How does a small protein grip a surface rich in methionine? Methionine side chains are oily and flexible, and offer few of the directional hydrogen bonds that help fix a partner in place. That is the problem posed by this mostly helical site on Protein C10 from Pycnococcus provasolii, where methionines mingle with leucines and a few charged residues.

The target sequence is: MASAFPAAPGGLAPPPMPTLTKENALSALKEVNEVCNANAQKLETAKAMSMGADGKPDVMKVMMVGMPIALDLAKDILAKYGFPADQGGLLAFFAACKAHDTDDEIKELAKNMRDAFLPPEVAAMLTMMMGGMGGAPTMP

The starting design, a three-helix minibinder of 70 residues, is: MSEPLKEFLEEAKKEVPNPEERKIFLDKFNIFLNFVFALFADDADSPEERKEFRKRLDAFKKAVEKYLSQ

Modelled complex:
Amino acid sequence: MASAFPAAPGGLAPPPMPTLTKENALSALKEVNEVCNANAQKLETAKAMSMGADGKPDVMKVMMVGMPIALDLAKDILAKYGFPADQGGLLAFFAACKAHDTDDEIKELAKNMRDAFLPPEVAAMLTMMMGGMGGAPTMP
Amino acid sequence: MSEPLKEFLEEAKKEVPNPEERKIFLDKFNIFLNFVFALFADDADSPEERKEFRKRLDAFKKAVEKYLSQ
Repeated sequence: MASAFPAAPGGLAPPPMPTLTKENALSALKEVNEVCNANAQKLETAKAMSMGADGKPDVMKVMMVGMPIALDLAKDILAKYGFPADQGGLLAFFAACKAHDTDDEIKELAKNMRDAFLPPEVAAMLTMMMGGMGGAPTMP
Repeated sequence: MSEPLKEFLEEAKKEVPNPEERKIFLDKFNIFLNFVFALFADDADSPEERKEFRKRLDAFKKAVEKYLSQ
């Protein structure tokens, strides 16, 4: 039998990729959104500190100032649901939630988390840095 | 290389002069890129556009890695 989980050879189980049921993804996203709402002022300040003088995101500041604050707020929830309490764990958490993107509530809560953590123009700035022909993503 | 990227990479070299720390910085940057584009790119793109974008993103990561290893 080829299993989705390799058996534990030599006494150490390989770590499974973190996954979430739809119910746990919804529960975790609600918890993250509650923490974001309870700390909205802190998150707004972090995003403002991540902006350059021209009103556009400063990528270095988003990475070194904004993201650590956002991660600190989410870390206990990441750990509760089996994800590393670091930036890779946050990415893995989002990926696990995205597996349920057909659920409108999960989709909306994930978007709210994105908007709480990241300046809205950060993707456009990164696209510009990639040497794009000025094809910044359309903002909603 | 775009002007904003060059400015960013020069700032990164000044902030992270130690090669060991630069490897850590690069790992964080690559994860950050994946995170941002995962959160934003799916809103507007067809499957073919996402695939092409991933190819561009991977090439970008390699260029950044090369620049920071100099």

Each trial makes one or more swaps in the parent, the best binder so far, and is compared with it. All structures and binding effects here are computed, and only experiments could confirm them.

Q: What does D27N do in binder helix 2?

A: Predicted binding is essentially unchanged. Neither aspartate nor asparagine keeps a contact with the target, so removing this negative charge appears to matter little. The starting design remains the parent.

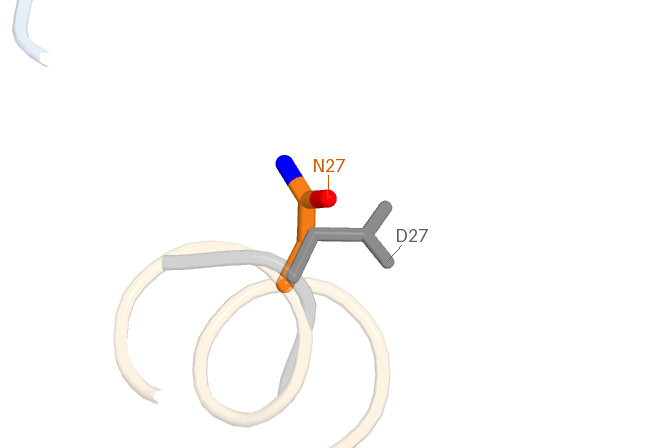
Binder swap D27N has no target residue near enough to draw; close-ups show old side chains in gray, new ones in orange and any target residues in blue. These views use one predicted model apiece and draw its polar contacts as dashes; a bond that most other predictions lack is treated as absent in the text.

Q: How does F25Y, also in helix 2, fare?

A: It is strongly disfavored by the calculation. Both rings lie against target M60 and M63, and binder E15 gains contact with target M60. Tyrosine adds only a hydroxyl, so a plausible cost is placing that polar group among methionines without a good hydrogen-bond partner.

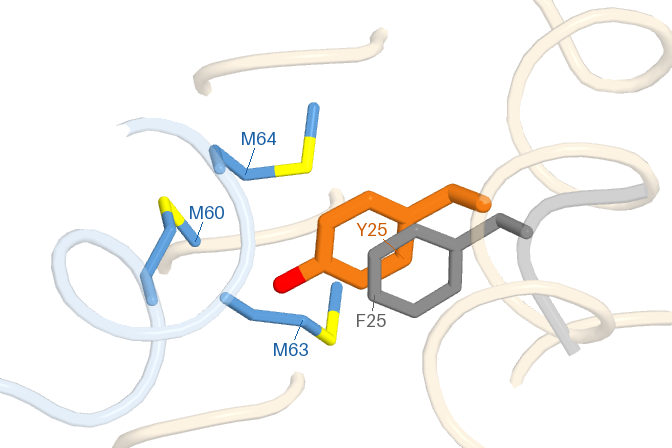
Binder swap F25Y is shown with target M60, M63 and M64.

Q: What happens with S2R/A12V/F25Y, spanning the opening loop and helices 1 and 2?

A: Predicted binding is weaker. Binder R2 loses the hydrogen bond that serine makes to the backbone of target M129, while V12, like alanine, only grazes target M60. Binder Y25 adds target M64 to its neighbors, and binder E11 leaves target M60. The setback is smaller than with F25Y alone, but neither added swap can be singled out as the reason.

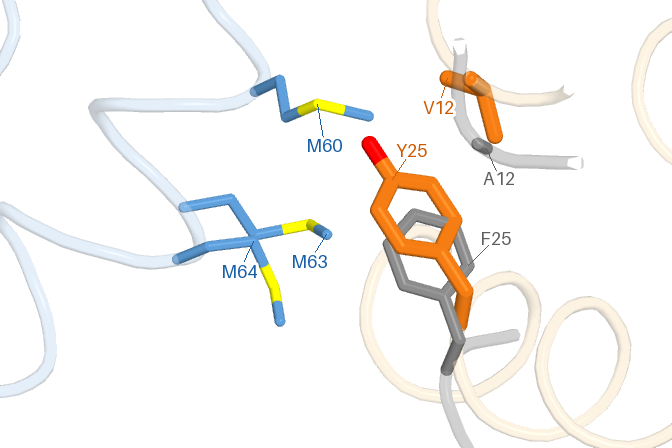
Binder swaps F25Y and A12V appear beside target M60, M63 and M64.

Q: What comes of F8H/K28V/F60Y, one swap in each helix?

A: The combination is computed to be highly unfavorable, and no reliable bound arrangement emerges. In the parent, F8 touches target V59, M60 and M129, K28 has a backbone hydrogen bond with target Q87, and F60 rests on target M129 and M130. Making both rings more polar may spoil their fit to these oily patches.

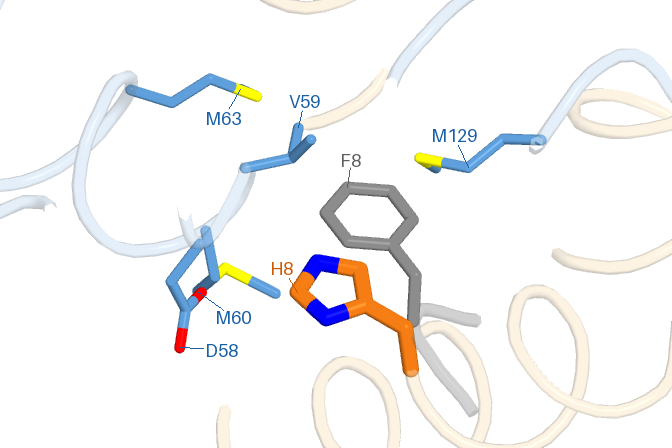
Binder swap F8H is overlaid on the parent's pose, with target D58, V59, M60, M63 and M129.

Q: How does F60V in helix 3 compare with the parent?

A: The calculation disfavors it. Valine keeps contact with target M130 but no longer reaches M129. Binder N34 and F53 also lose contacts, although F25 gains target M64. The smaller side chain is still nonpolar, which suggests that reach matters here.

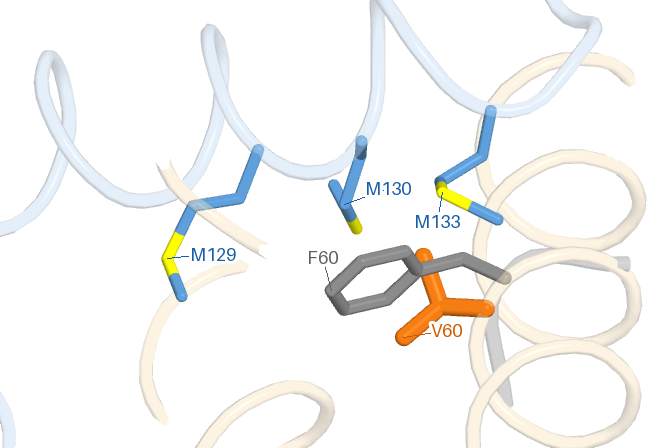
Binder swap F60V is shown with target M129, M130 and M133.

Q: What is the effect of F32Q, midway along helix 2?

A: Predicted binding is weaker. Binder F32 nestles among target V62, M63, M67 and L126. Glutamine instead touches target M63 and M64 and hydrogen-bonds to target Q87 and the M63 backbone. The binder shifts, with its L5 and E11 losing contacts as helix 2 gains others. The new hydrogen bonds apparently cannot make up for the ring's packing.

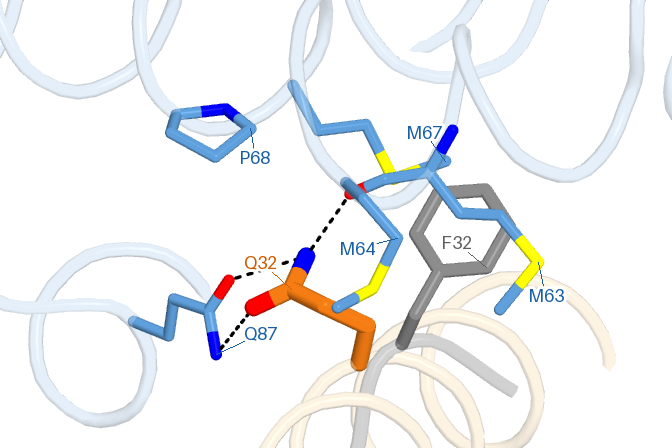
Binder swap F32Q appears with target M63, M64, M67 and Q87, with the parent overlaid on the new pose.

Q: And F32H at the same position?

A: This swap is computed to be very unfavorable. The variant cannot be placed on the target with confidence, so its contacts are unknown. Histidine is aromatic but smaller and more polar than phenylalanine. Together with F32Q, it suggests that this position needs a substantial nonpolar surface.

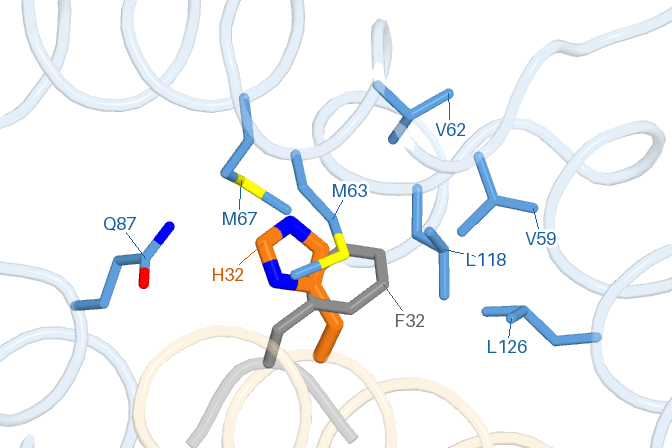
Binder swap F32H is shown with target residues including V62, M63, M67 and L126.

Q: What does the neighboring swap L33F do?

A: It is disfavored by the calculation. The ring keeps leucine's contact with target L126 and adds M130, while binder F37 gains target T127. However, binder L57 loses target M130, so the larger side chain may be displacing packing that already serves well.

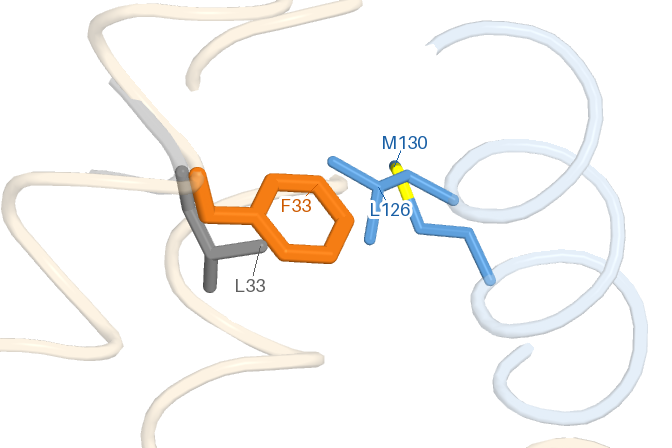
Binder swap L33F appears beside target L126 and M130.

Q: How does F60Y in helix 3 fare by itself?

A: Predicted binding is much weaker, with no dependable placement of the binder. The added hydroxyl is probably ill suited to target M129 and M130, where the parent's ring sits. This swap alone could account for the F8H/K28V/F60Y result, though that does not show the other two to be harmless.

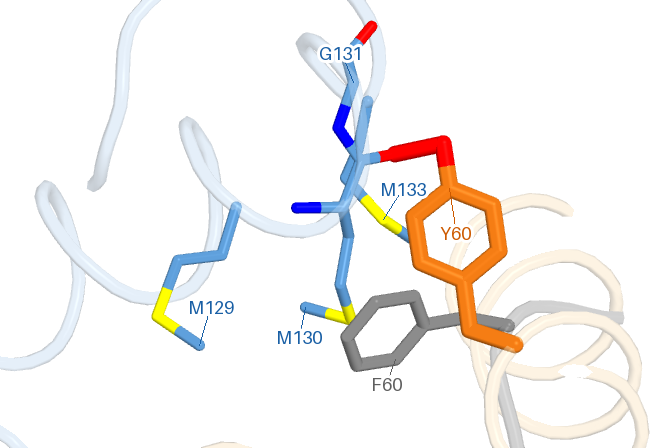
Binder swap F60Y is shown with target M129, M130, G131 and M133.

Q: What follows from A44F, in the loop between helices 2 and 3?

A: The calculation favors it, and this variant becomes the parent. Neither residue holds a lasting contact with the target. Elsewhere, binder P4 gains target M125, binder F32 gains target V59, and binder L5 moves from target M129 to M130, while binder L33 and V36 lose contacts. The effect may be indirect, and the contacts do not explain it.

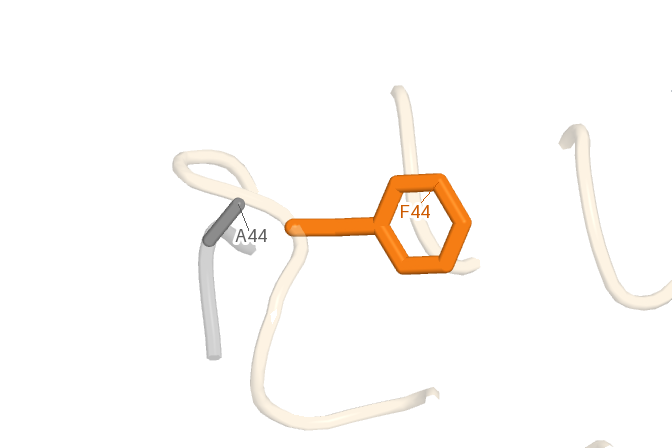
Binder swap A44F is shown with no target residue close enough to draw.

Q: What does R56I do in helix 3?

A: Predicted binding is stronger, so R56I joins A44F in the parent. Arginine hydrogen-bonds to the backbone of target T127 and G132 and touches T127, M130 and G131. Isoleucine keeps only the packing against target T127 and M130. Binder V36 trades target L126 for V122, binder F40 gains target P120, and binder E11 loses target M60. A compact nonpolar group may suit this spot because it sheds water more easily than a charged one.

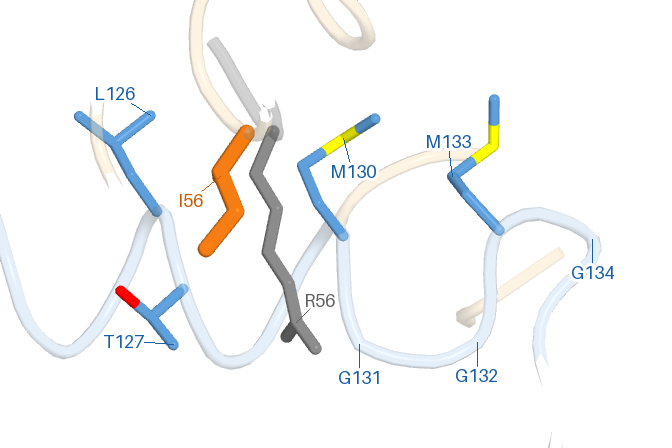
Binder swap R56I appears with target residues including T127, M130, G131 and G132.

Q: How does N34E in helix 2 compare?

A: It is computed to be about neutral and is not kept. Glutamate leans on target L91 just as asparagine does, and its charge finds no evident partner.

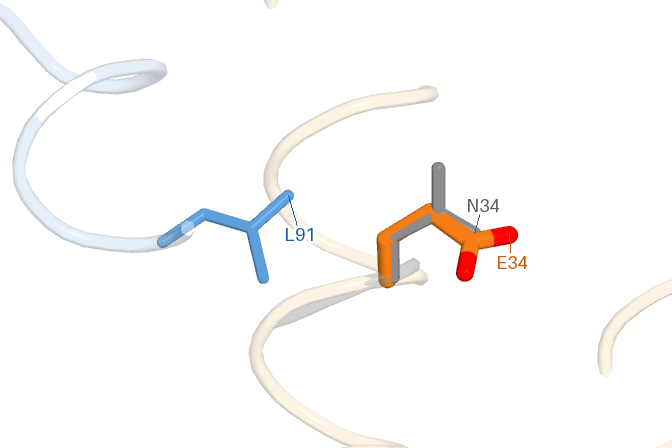
Binder swap N34E is shown beside target L91.

Q: What about F35Y, one position along?

A: Predicted binding is weaker. Tyrosine retains target M67, L90 and L91 and adds L118. Binder F40 also gains target L118, while binder V36 loses target V122. The likely drawback is again a hydroxyl in oily surroundings.

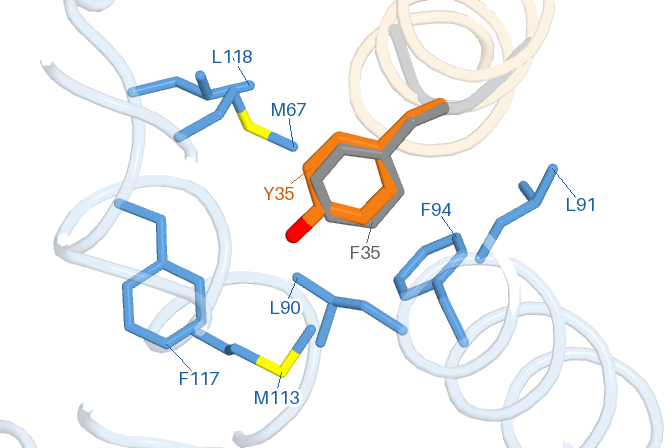
Binder swap F35Y appears with target residues including M67, L90, L91 and L118.

Q: What results from F29L/F35I/F40Y, all in helix 2?

A: Predicted binding stays about level, and the parent is retained. Binder L29 still meets target M63, and binder I35 still meets target M67, L90 and L91. Binder Y40 gains hydrogen bonds to the backbone of target L118 and P119. Binder I31, V36 and A38 lose contacts, while L33 regains target L126. Each swap may be tolerated, or gains and losses may cancel.

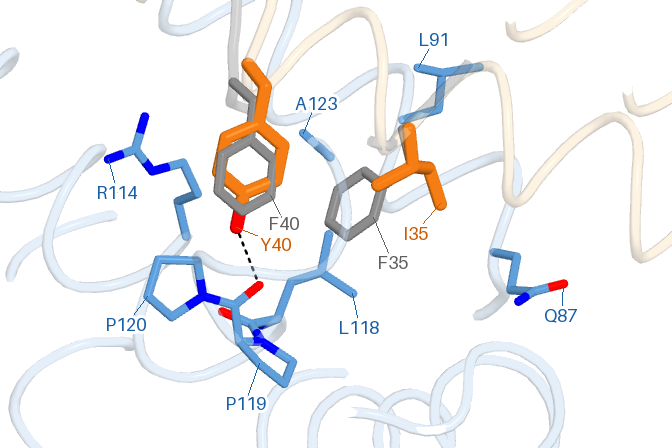
Binder swaps F40Y and F35I are shown with target residues including L91, R114, L118 and P119.

Q: What does A38V do, toward the end of helix 2?

A: The calculation shows no clear preference, so the parent stands. Valine adds target L91 to alanine's contact with target F94. Binder F35 gains target F94 and L118, but binder L39 loses target L118, suggesting that packing is redistributed with little net benefit.

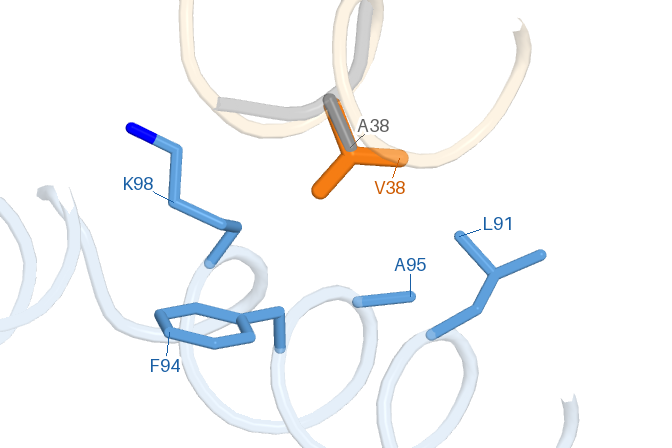
Binder swap A38V appears with target L91, F94, A95 and K98.

Q: How does D27N/F35M/A38V fare in the same helix?

A: The combination is computed to be favorable, and all three swaps enter the parent. Binder M35 keeps target M67, L90 and L91 and adds F94. Binder V38 touches target L91 and F94 and has a backbone hydrogen bond with target K98. Flexible methionine may fit better than a rigid ring beside the added valine. D27N and A38V are each about neutral in earlier trials, which points toward F35M, but it is not tested alone and may depend on its companions.

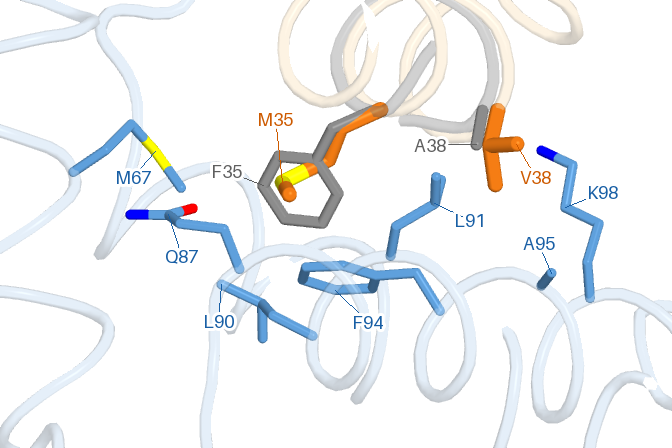
Binder swaps F35M and A38V are shown with target residues including M67, L90, L91, F94 and K98.

Q: What happens with E10R/K28R/D45G, in helix 1, helix 2 and the following loop?

A: Predicted binding is far weaker, and the swaps are dropped. Binder R28 settles against target M64, which lysine only brushes, while positions 10 and 45 have no stable target contact before or after. The binder shifts: its F29 and L33 gain contacts, but S2 loses its hydrogen bond and packing with target M129, and P4 leaves target M125. Altered charge or a looser loop could contribute, but the causes cannot be separated.

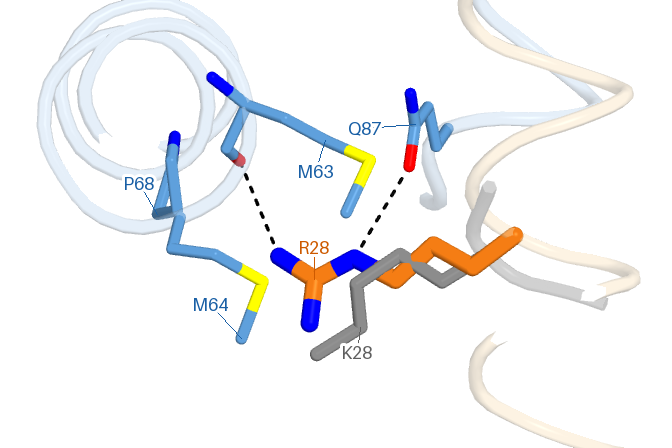
Binder swap K28R appears with target M63, M64, P68 and Q87.

The best design overall carries D27N/F35M/A38V/A44F/R56I. Its predicted binding is far stronger than that of the starting design, and its interface is modelled with confidence.

Its sequence is: MSEPLKEFLEEAKKEVPNPEERKIFLNKFNIFLNMVFVLFADDFDSPEERKEFRKILDAFKKAVEKYLSQ

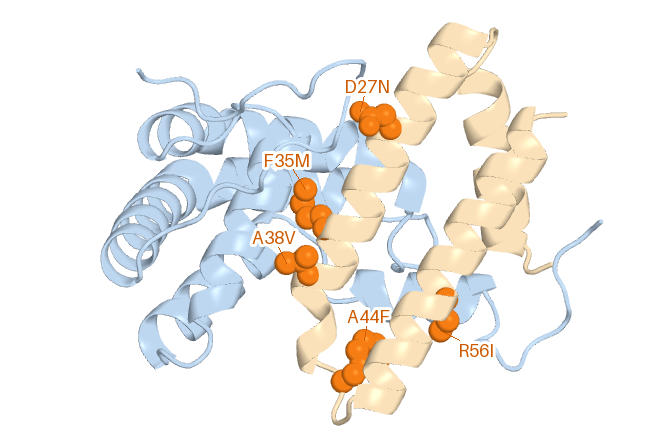
The whole complex shows the target in pale blue and the binder in pale orange, with side chains that differ from the start as orange spheres.

The predictions favor a broad nonpolar face against this target. Binder F8, F25, F29 and F32 cover the patch around target M60 and M63. Binder I31, M35, V38 and L39 cover the region of target L91 and F94, and binder F40 lies against target R114, P120, V122 and A123. Binder I56, L57 and F60 meet the stretch from target L126 to M130. Polar links accompany this packing, though none is tested alone: binder S2 bonds to the backbone of target M129, and binder D42 and D43 form salt bridges with target K98 and R114, respectively.

Among the side chains tried, the calculation prefers phenylalanine at binder positions 25, 32 and 60, leucine at 33, isoleucine at 56, and methionine at 35 in company with valine at 38. It also prefers phenylalanine at 44, for unclear reasons. It disfavors tyrosine at 25, 35 and 60, polar replacements at 32, a ring at 33 and the shorter valine at 60. On this oily surface, a nonpolar side chain of suitable size appears to count for more than an extra hydrogen bond.